Editing a minibinder against bacterial ribosomal protein uL23

This site on uL23, a protein of the large ribosomal subunit, sets nonpolar side chains beside exposed strand backbone, lysines and arginines. A binder has to cover the oily surface while compensating the polar groups it takes away from water.

Target sequence: MKKYVSDIIVKPLITEQIASMNRDNCYVFEVKPDSTKNEIRDAIQKFFKVKVKNVRTSTKPGKSVSSKGGRPTGRTKKQKKAFITLKEGKIELI

Starting minibinder: SPEEEALMLRRIDELRSMILAFFAAGEPEGEESPDDRAFNRIANEWLDLIEEVERRRAAAAHQ

In silico complex, binder last:
Amino acid sequence: MKKYVSDIIVKPLITEQIASMNRDNCYVFEVKPDSTKNEIRDAIQKFFKVKVKNVRTSTKPGKSVSSKGGRPTGRTKKQKKAFITLKEGKIELI
Amino acid sequence: SPEEEALMLRRIDELRSMILAFFAAGEPEGEESPDDRAFNRIANEWLDLIEEVERRRAAAAHQ
Repeated sequence: MKKYVSDIIVKPLITEQIASMNRDNCYVFEVKPDSTKNEIRDAIQKFFKVKVKNVRTSTKPGKSVSSKGGRPTGRTKKQKKAFITLKEGKIELI
Repeated sequence: SPEEEALMLRRIDELRSMILAFFAAGEPEGEESPDDRAFNRIANEWLDLIEEVERRRAAAAHQ
């Protein structure tokens, strides 16, 4: 059974600084922490109909969050980001 | 402060160049190579600084 894009890709990251990398065909996505480089490659290629050149990932442990009068109430979940470069095509995130 | 943001943006640009250099070197096999750990540190700093710039700009817009 094939995984759906929603099982791999959470959302694109869109800021001014990240958008500047899109000119170099480099795109950044938040992905599920248990996803692999191959799963990410396949999901991106299928959903955006592009050819992916490289996939690199970064993983960050959860951080404490403060709320309710400044007292820490928990930790954010582990986050994984995927850095994608393309052989062909462009991804329009607007 | 404008001076602090300028320093952060300069560092963001330096880290961007390092990230692009990793792509020029290619994709290593597997998930946990020493190269993946080096990329992880640089990428996390880059993303953290971007997030901090956006946080400070949002706070300043409310002043």

All structures and binding effects described here were computed rather than measured.

The 63-residue binder began with two helices lying across the target's M21 and F83, and a connecting loop near its K37, R41 and R56. Every edit was made to the binder, and each step was compared with the parent sequence, the best design up to that point.

Step 1 changed E to A at position 3, F to L at 23 and P to G at 28. It scored above the start and became the parent sequence. Leucine kept most of phenylalanine's contacts, including target C26, F83 and T85, while glycine largely released target R56. Position 3 lay outside the interface. The contacts did not explain the gain.

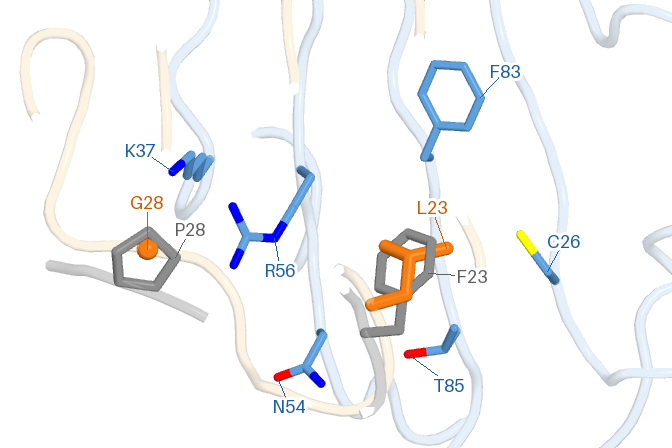
F to L at 23 and P to G at 28, old side chains gray and new orange, with target residues including R56 and F83 in blue. Dashes in these pictures mark polar contacts in a single prediction; the description keeps to bonds found in a majority of the models.

Step 2 combined I to Y at position 12, A to E at 24, G to D at 30 and F to I at 39, and was predicted to be deleterious. Tyrosine added hydrogen bonds to target Q17 and S20, but isoleucine lost the ring's contacts with target T57 and F83. That loss, with a broken salt bridge to target R56, may have outweighed them.

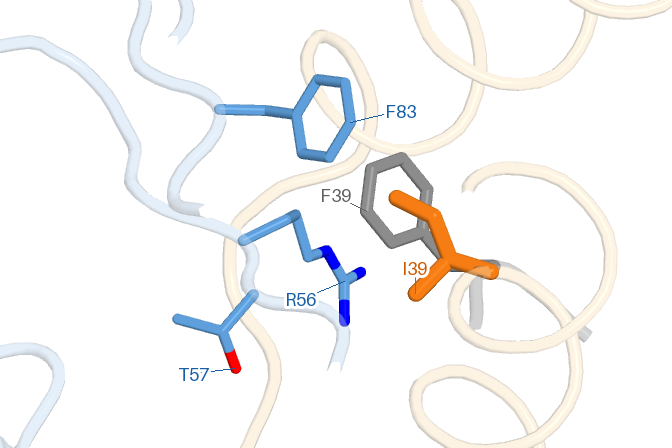
F to I at 39, beside target R56, T57 and F83.

In step 3, E to D at position 27 and I to V at 50 were together predicted to be neutral, and were not kept. The shorter acid still paired with target R41, and valine still reached target T15 and Q17.

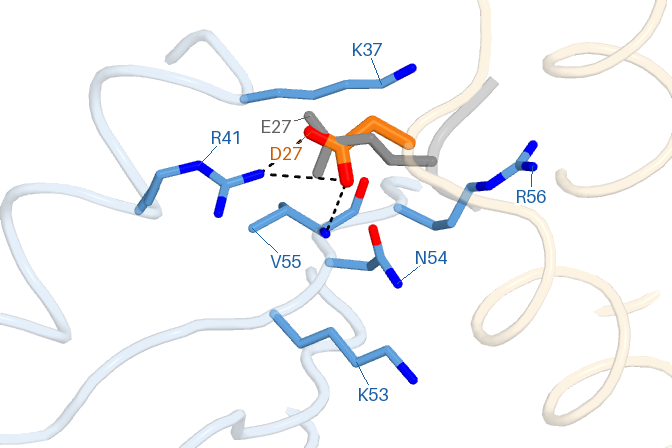
E to D at 27, with target K37, R41 and V55.

Step 4, E to G at position 32 and W to F at 46, was expected to enhance affinity, and both edits were carried forward. Phenylalanine gave up target V28 but stayed against I18 and M21 and the F83 ring. The smaller aromatic may have fitted more easily, although the glycine, which made no lasting contact, could have acted through the loop's shape.

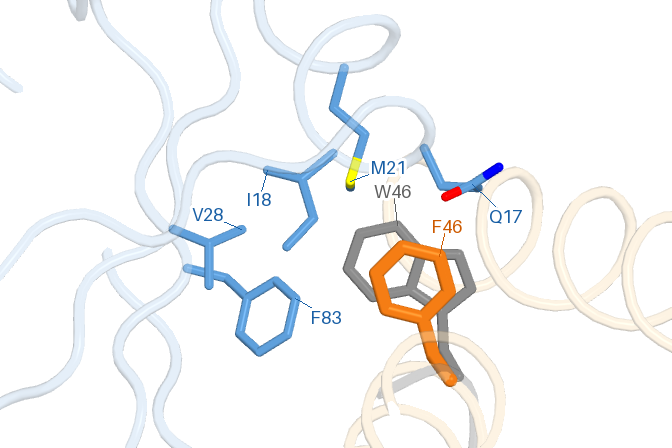
W to F at 46, among target I18, M21, V28 and F83.

Step 5 introduced I to H at position 12, I to Y at 19, G to N at 26 and I to Y at 50. It scored far below the parent sequence, and no reliable binding arrangement emerged. Tyrosine may have been too bulky where binder I19 had met target M21 and F83, but no edit was isolated.

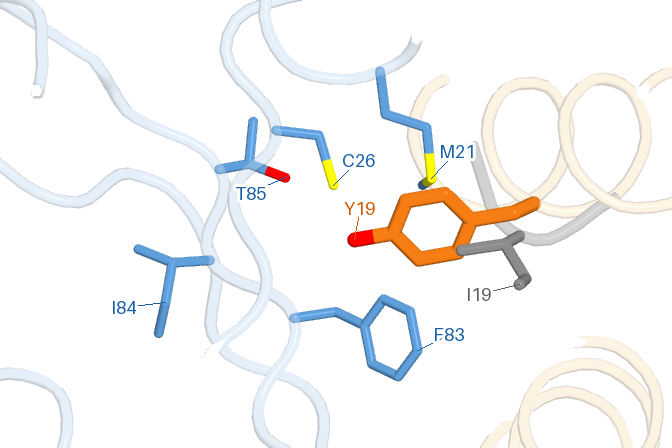
I to Y at 19, near target M21, C26 and F83.

Step 6 made S to P at position 17, G to D at 28, D to N at 36 and I to T at 42. It scored about level with the parent sequence, which stayed. Aspartate gained a salt bridge to target K37, and asparagine a hydrogen bond to the target's T57 backbone. Losses elsewhere, including binder F46 against target I18, perhaps offset them.

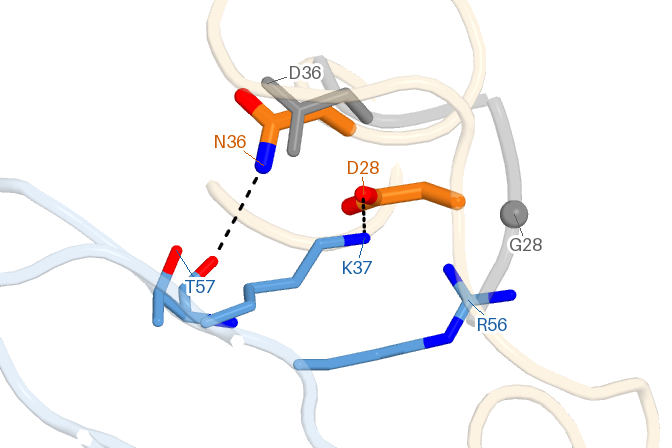
G to D at 28 and D to N at 36, with target K37, R56 and T57.

Step 7 tried I to S at position 12, F to S at 22 and N to S at 44, which together were expected to reduce affinity. The serines at 12 and 22 only grazed target Q17 and R56, suggesting too little surface was covered. The hydrogen bond from position 44 moved from target T59 to S58.

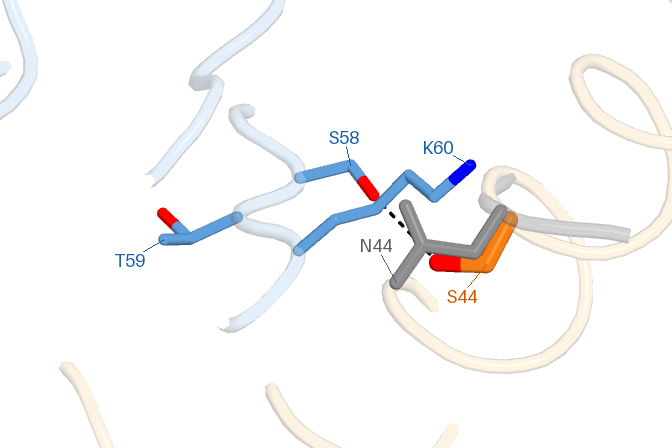
N to S at 44, beside target S58, T59 and K60.

Step 8 changed E to I at position 4, E to D at 27, D to E at 35 and I to V at 50. Predicted to be beneficial, it became the parent sequence. Both acids kept their salt bridges, to target R41 and R56 respectively, while valine lost target I18. The edits at 27 and 50 had been neutral together in step 3, so the gain may have come from the longer acid at 35 or from position 4, outside the interface.

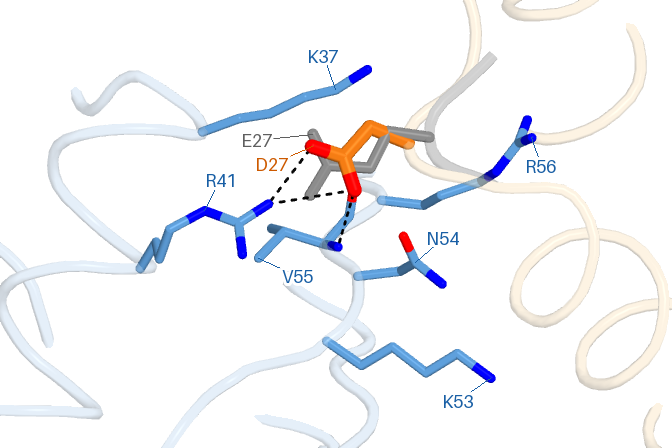
E to D at 27, near target R41, V55 and R56.

Step 9, with A to Y at position 25, E to Q at 35 and F to D at 39, was predicted to be strongly deleterious. The binder could not be placed with confidence. Plausibly, target R56 missed both the acid that had paired with it and the ring that had lain against it.

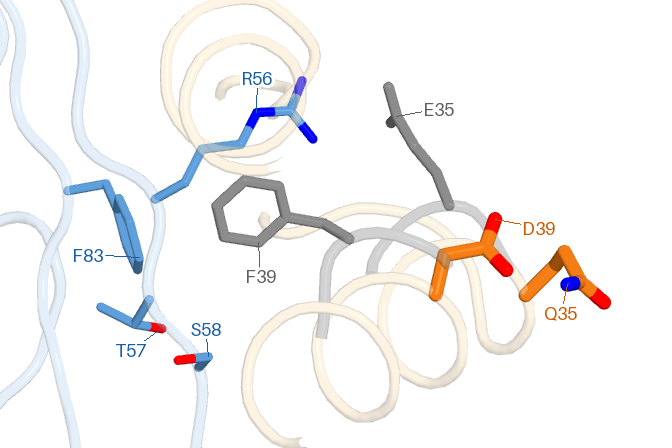
F to D at 39 and E to Q at 35, overlaid on the parent's pose by target R56 and F83.

Step 10 brought A to V at position 24, E to D at 35, N to D at 40 and L to M at 47, and scored below the parent sequence. All four positions kept their contacts, and methionine added target I18. Binder N44 lost a hydrogen bond to target S58, but the contacts offered no clear explanation.

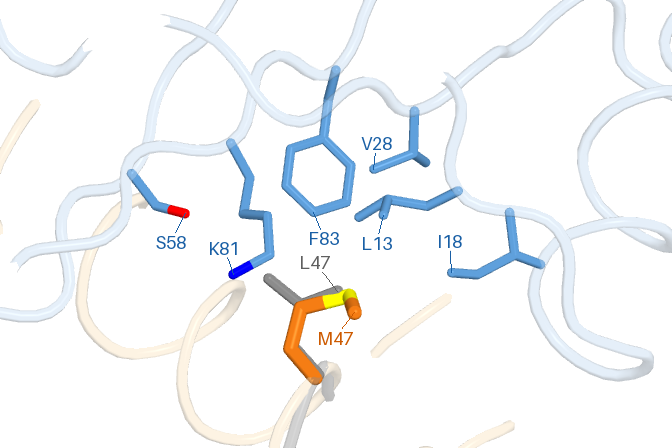
L to M at 47, with target I18, K81 and F83.

In step 11, L to P at position 20, L to E at 47 and R to E at 57 were expected to reduce affinity sharply. Proline abandoned target M21, D24 and C26 and may have distorted the first helix. The charge reversal at 57 removed the salt bridge to target E16, and a new one from binder E47 to target K81 evidently did not compensate.

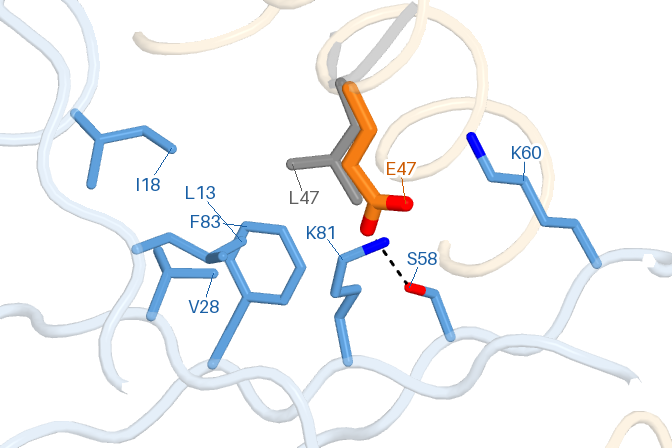
L to E at 47, near target S58, K81 and F83.

Step 12 combined F to E at position 22, A to L at 43 and L to W at 47, and scored far below the parent sequence. Position 22 lost target R56, and the loop's backbone hydrogen bonds rearranged. The larger residues at 43 and 47 found new contacts but may have pushed the binder out of register.

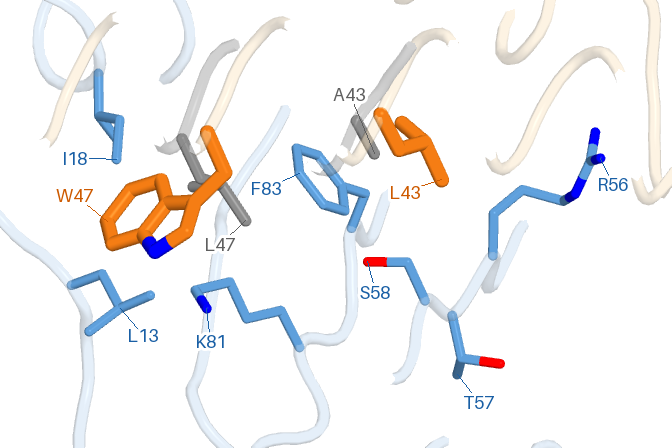
L to W at 47 and A to L at 43, with target I18, S58 and F83.

Step 13, I to N at position 12 and F to W at 22, was predicted to be deleterious. Tryptophan preserved the contacts with target R56, whereas asparagine scarcely reached target Q17, whose backbone also lost a hydrogen bond from binder R16. This pointed tentatively to position 12.

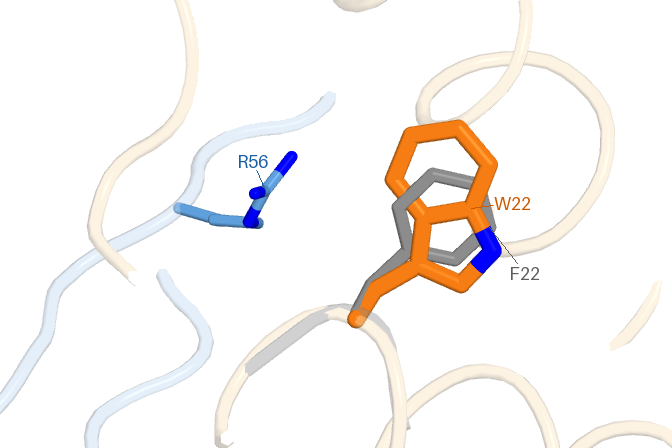
F to W at 22, beside target R56.

Step 14 made F to N at position 22, G to N at 26, E to W at 31 and N to Y at 44. It was expected to reduce affinity greatly, and gave no dependable model of the complex. The replaced residues had engaged target R56, K80 and the stretch from S58 to K60, so several attachments may have failed together.

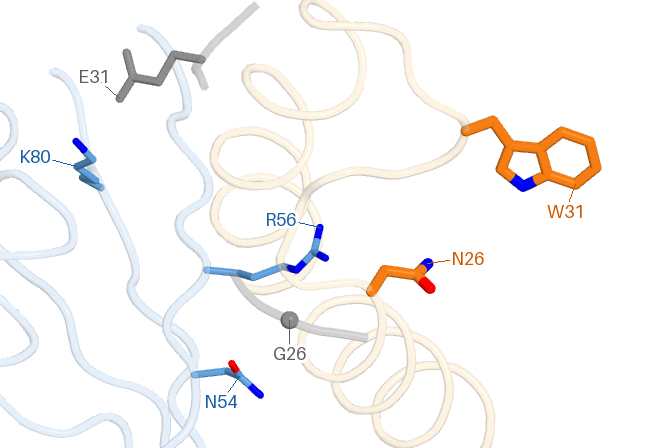
E to W at 31 and G to N at 26, overlaid on the parent's pose by target N54, R56 and K80.

Step 15 changed L to I at position 9, R to N at 16, F to I at 22 and L to E at 23. It scored far below the parent sequence, and its placement was uncertain. Burying a charge where leucine had covered target F83 and T85 was one possible cost, and losing arginine's hydrogen bonds was another.

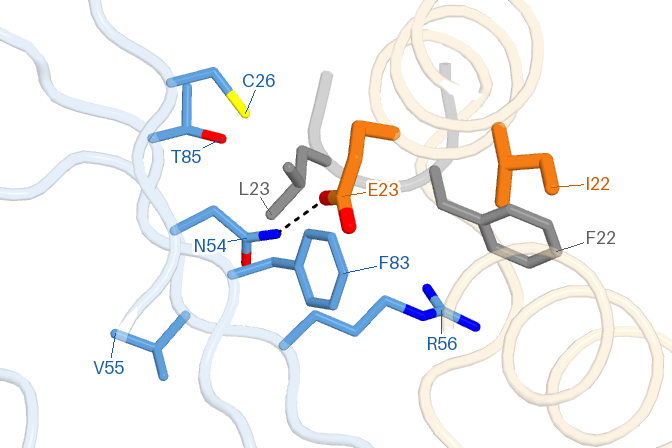
L to E at 23 and F to I at 22, near target R56, F83 and T85.

In step 16, R to K at position 16, G to E at 28 and L to F at 47 were predicted to be deleterious as a set. Lysine kept the hydrogen bond to target S20 but lost the one to Q17, and the bond to target K37 passed from binder position 27 to 28. Phenylalanine additionally reached target I18 and V28, though that broader contact brought no net gain.

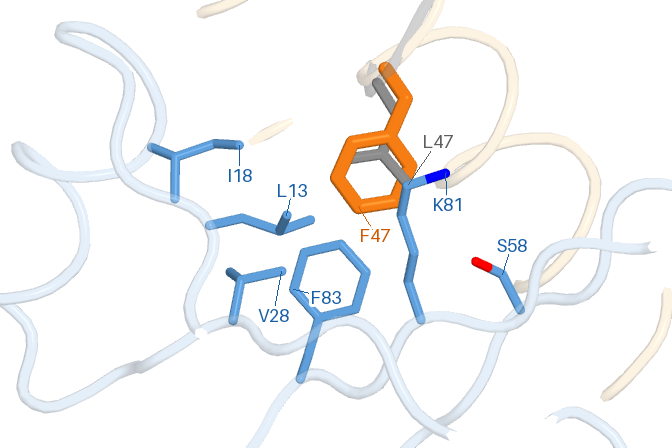
L to F at 47, among target I18, V28, K81 and F83.

Step 17 paired L to Y at position 20 with N to H at 40 and was predicted to be strongly deleterious, leaving the binding geometry unresolved. Leucine had nestled against target M21, D24 and C26, and asparagine had hydrogen bonded to the target's T59 backbone. Either ring may have fitted poorly.

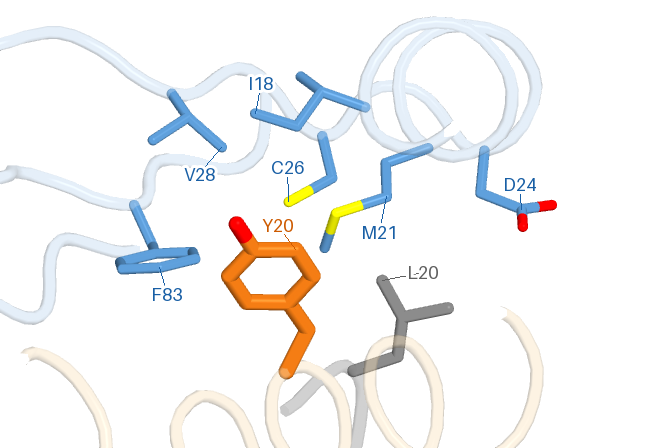
L to Y at 20, overlaid on the parent's pose by target M21, D24 and C26.

The best design came from step 8 and also carried the edits of steps 1 and 4. It scored far above the start, with a confidently predicted interface.

Final minibinder: SPAIEALMLRRIDELRSMILAFLAAGDGEGEGSPEDRAFNRIANEFLDLVEEVERRRAAAAHQ

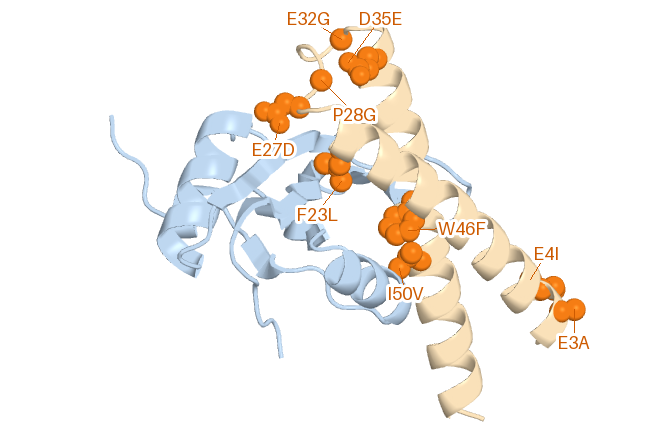
The final complex, target pale blue and binder pale orange, with side chains that differ from the start as orange spheres.

The predictions favored a nonpolar binder face over the target's I18, M21 and F83: medium aliphatic residues at I19, L20, L23 and L47, rings at F39 and F46, and a small A43. Around target R56 they favored the binder's aromatic F22, compact G26 and acidic E35.

At the rim, the preferred design set acids at 27, 31 and 48 against target R41, K80 and K60, and arginine at 57 against target E16. Binder R16, N40 and N44 supplied hydrogen bonds, and binder I12 covered target Q17.

Because edits came in groups, these preferences remain inferences. The predictions favored avoiding polar replacements at 12 and 22, and keeping charge, proline and extra bulk out of the nonpolar face.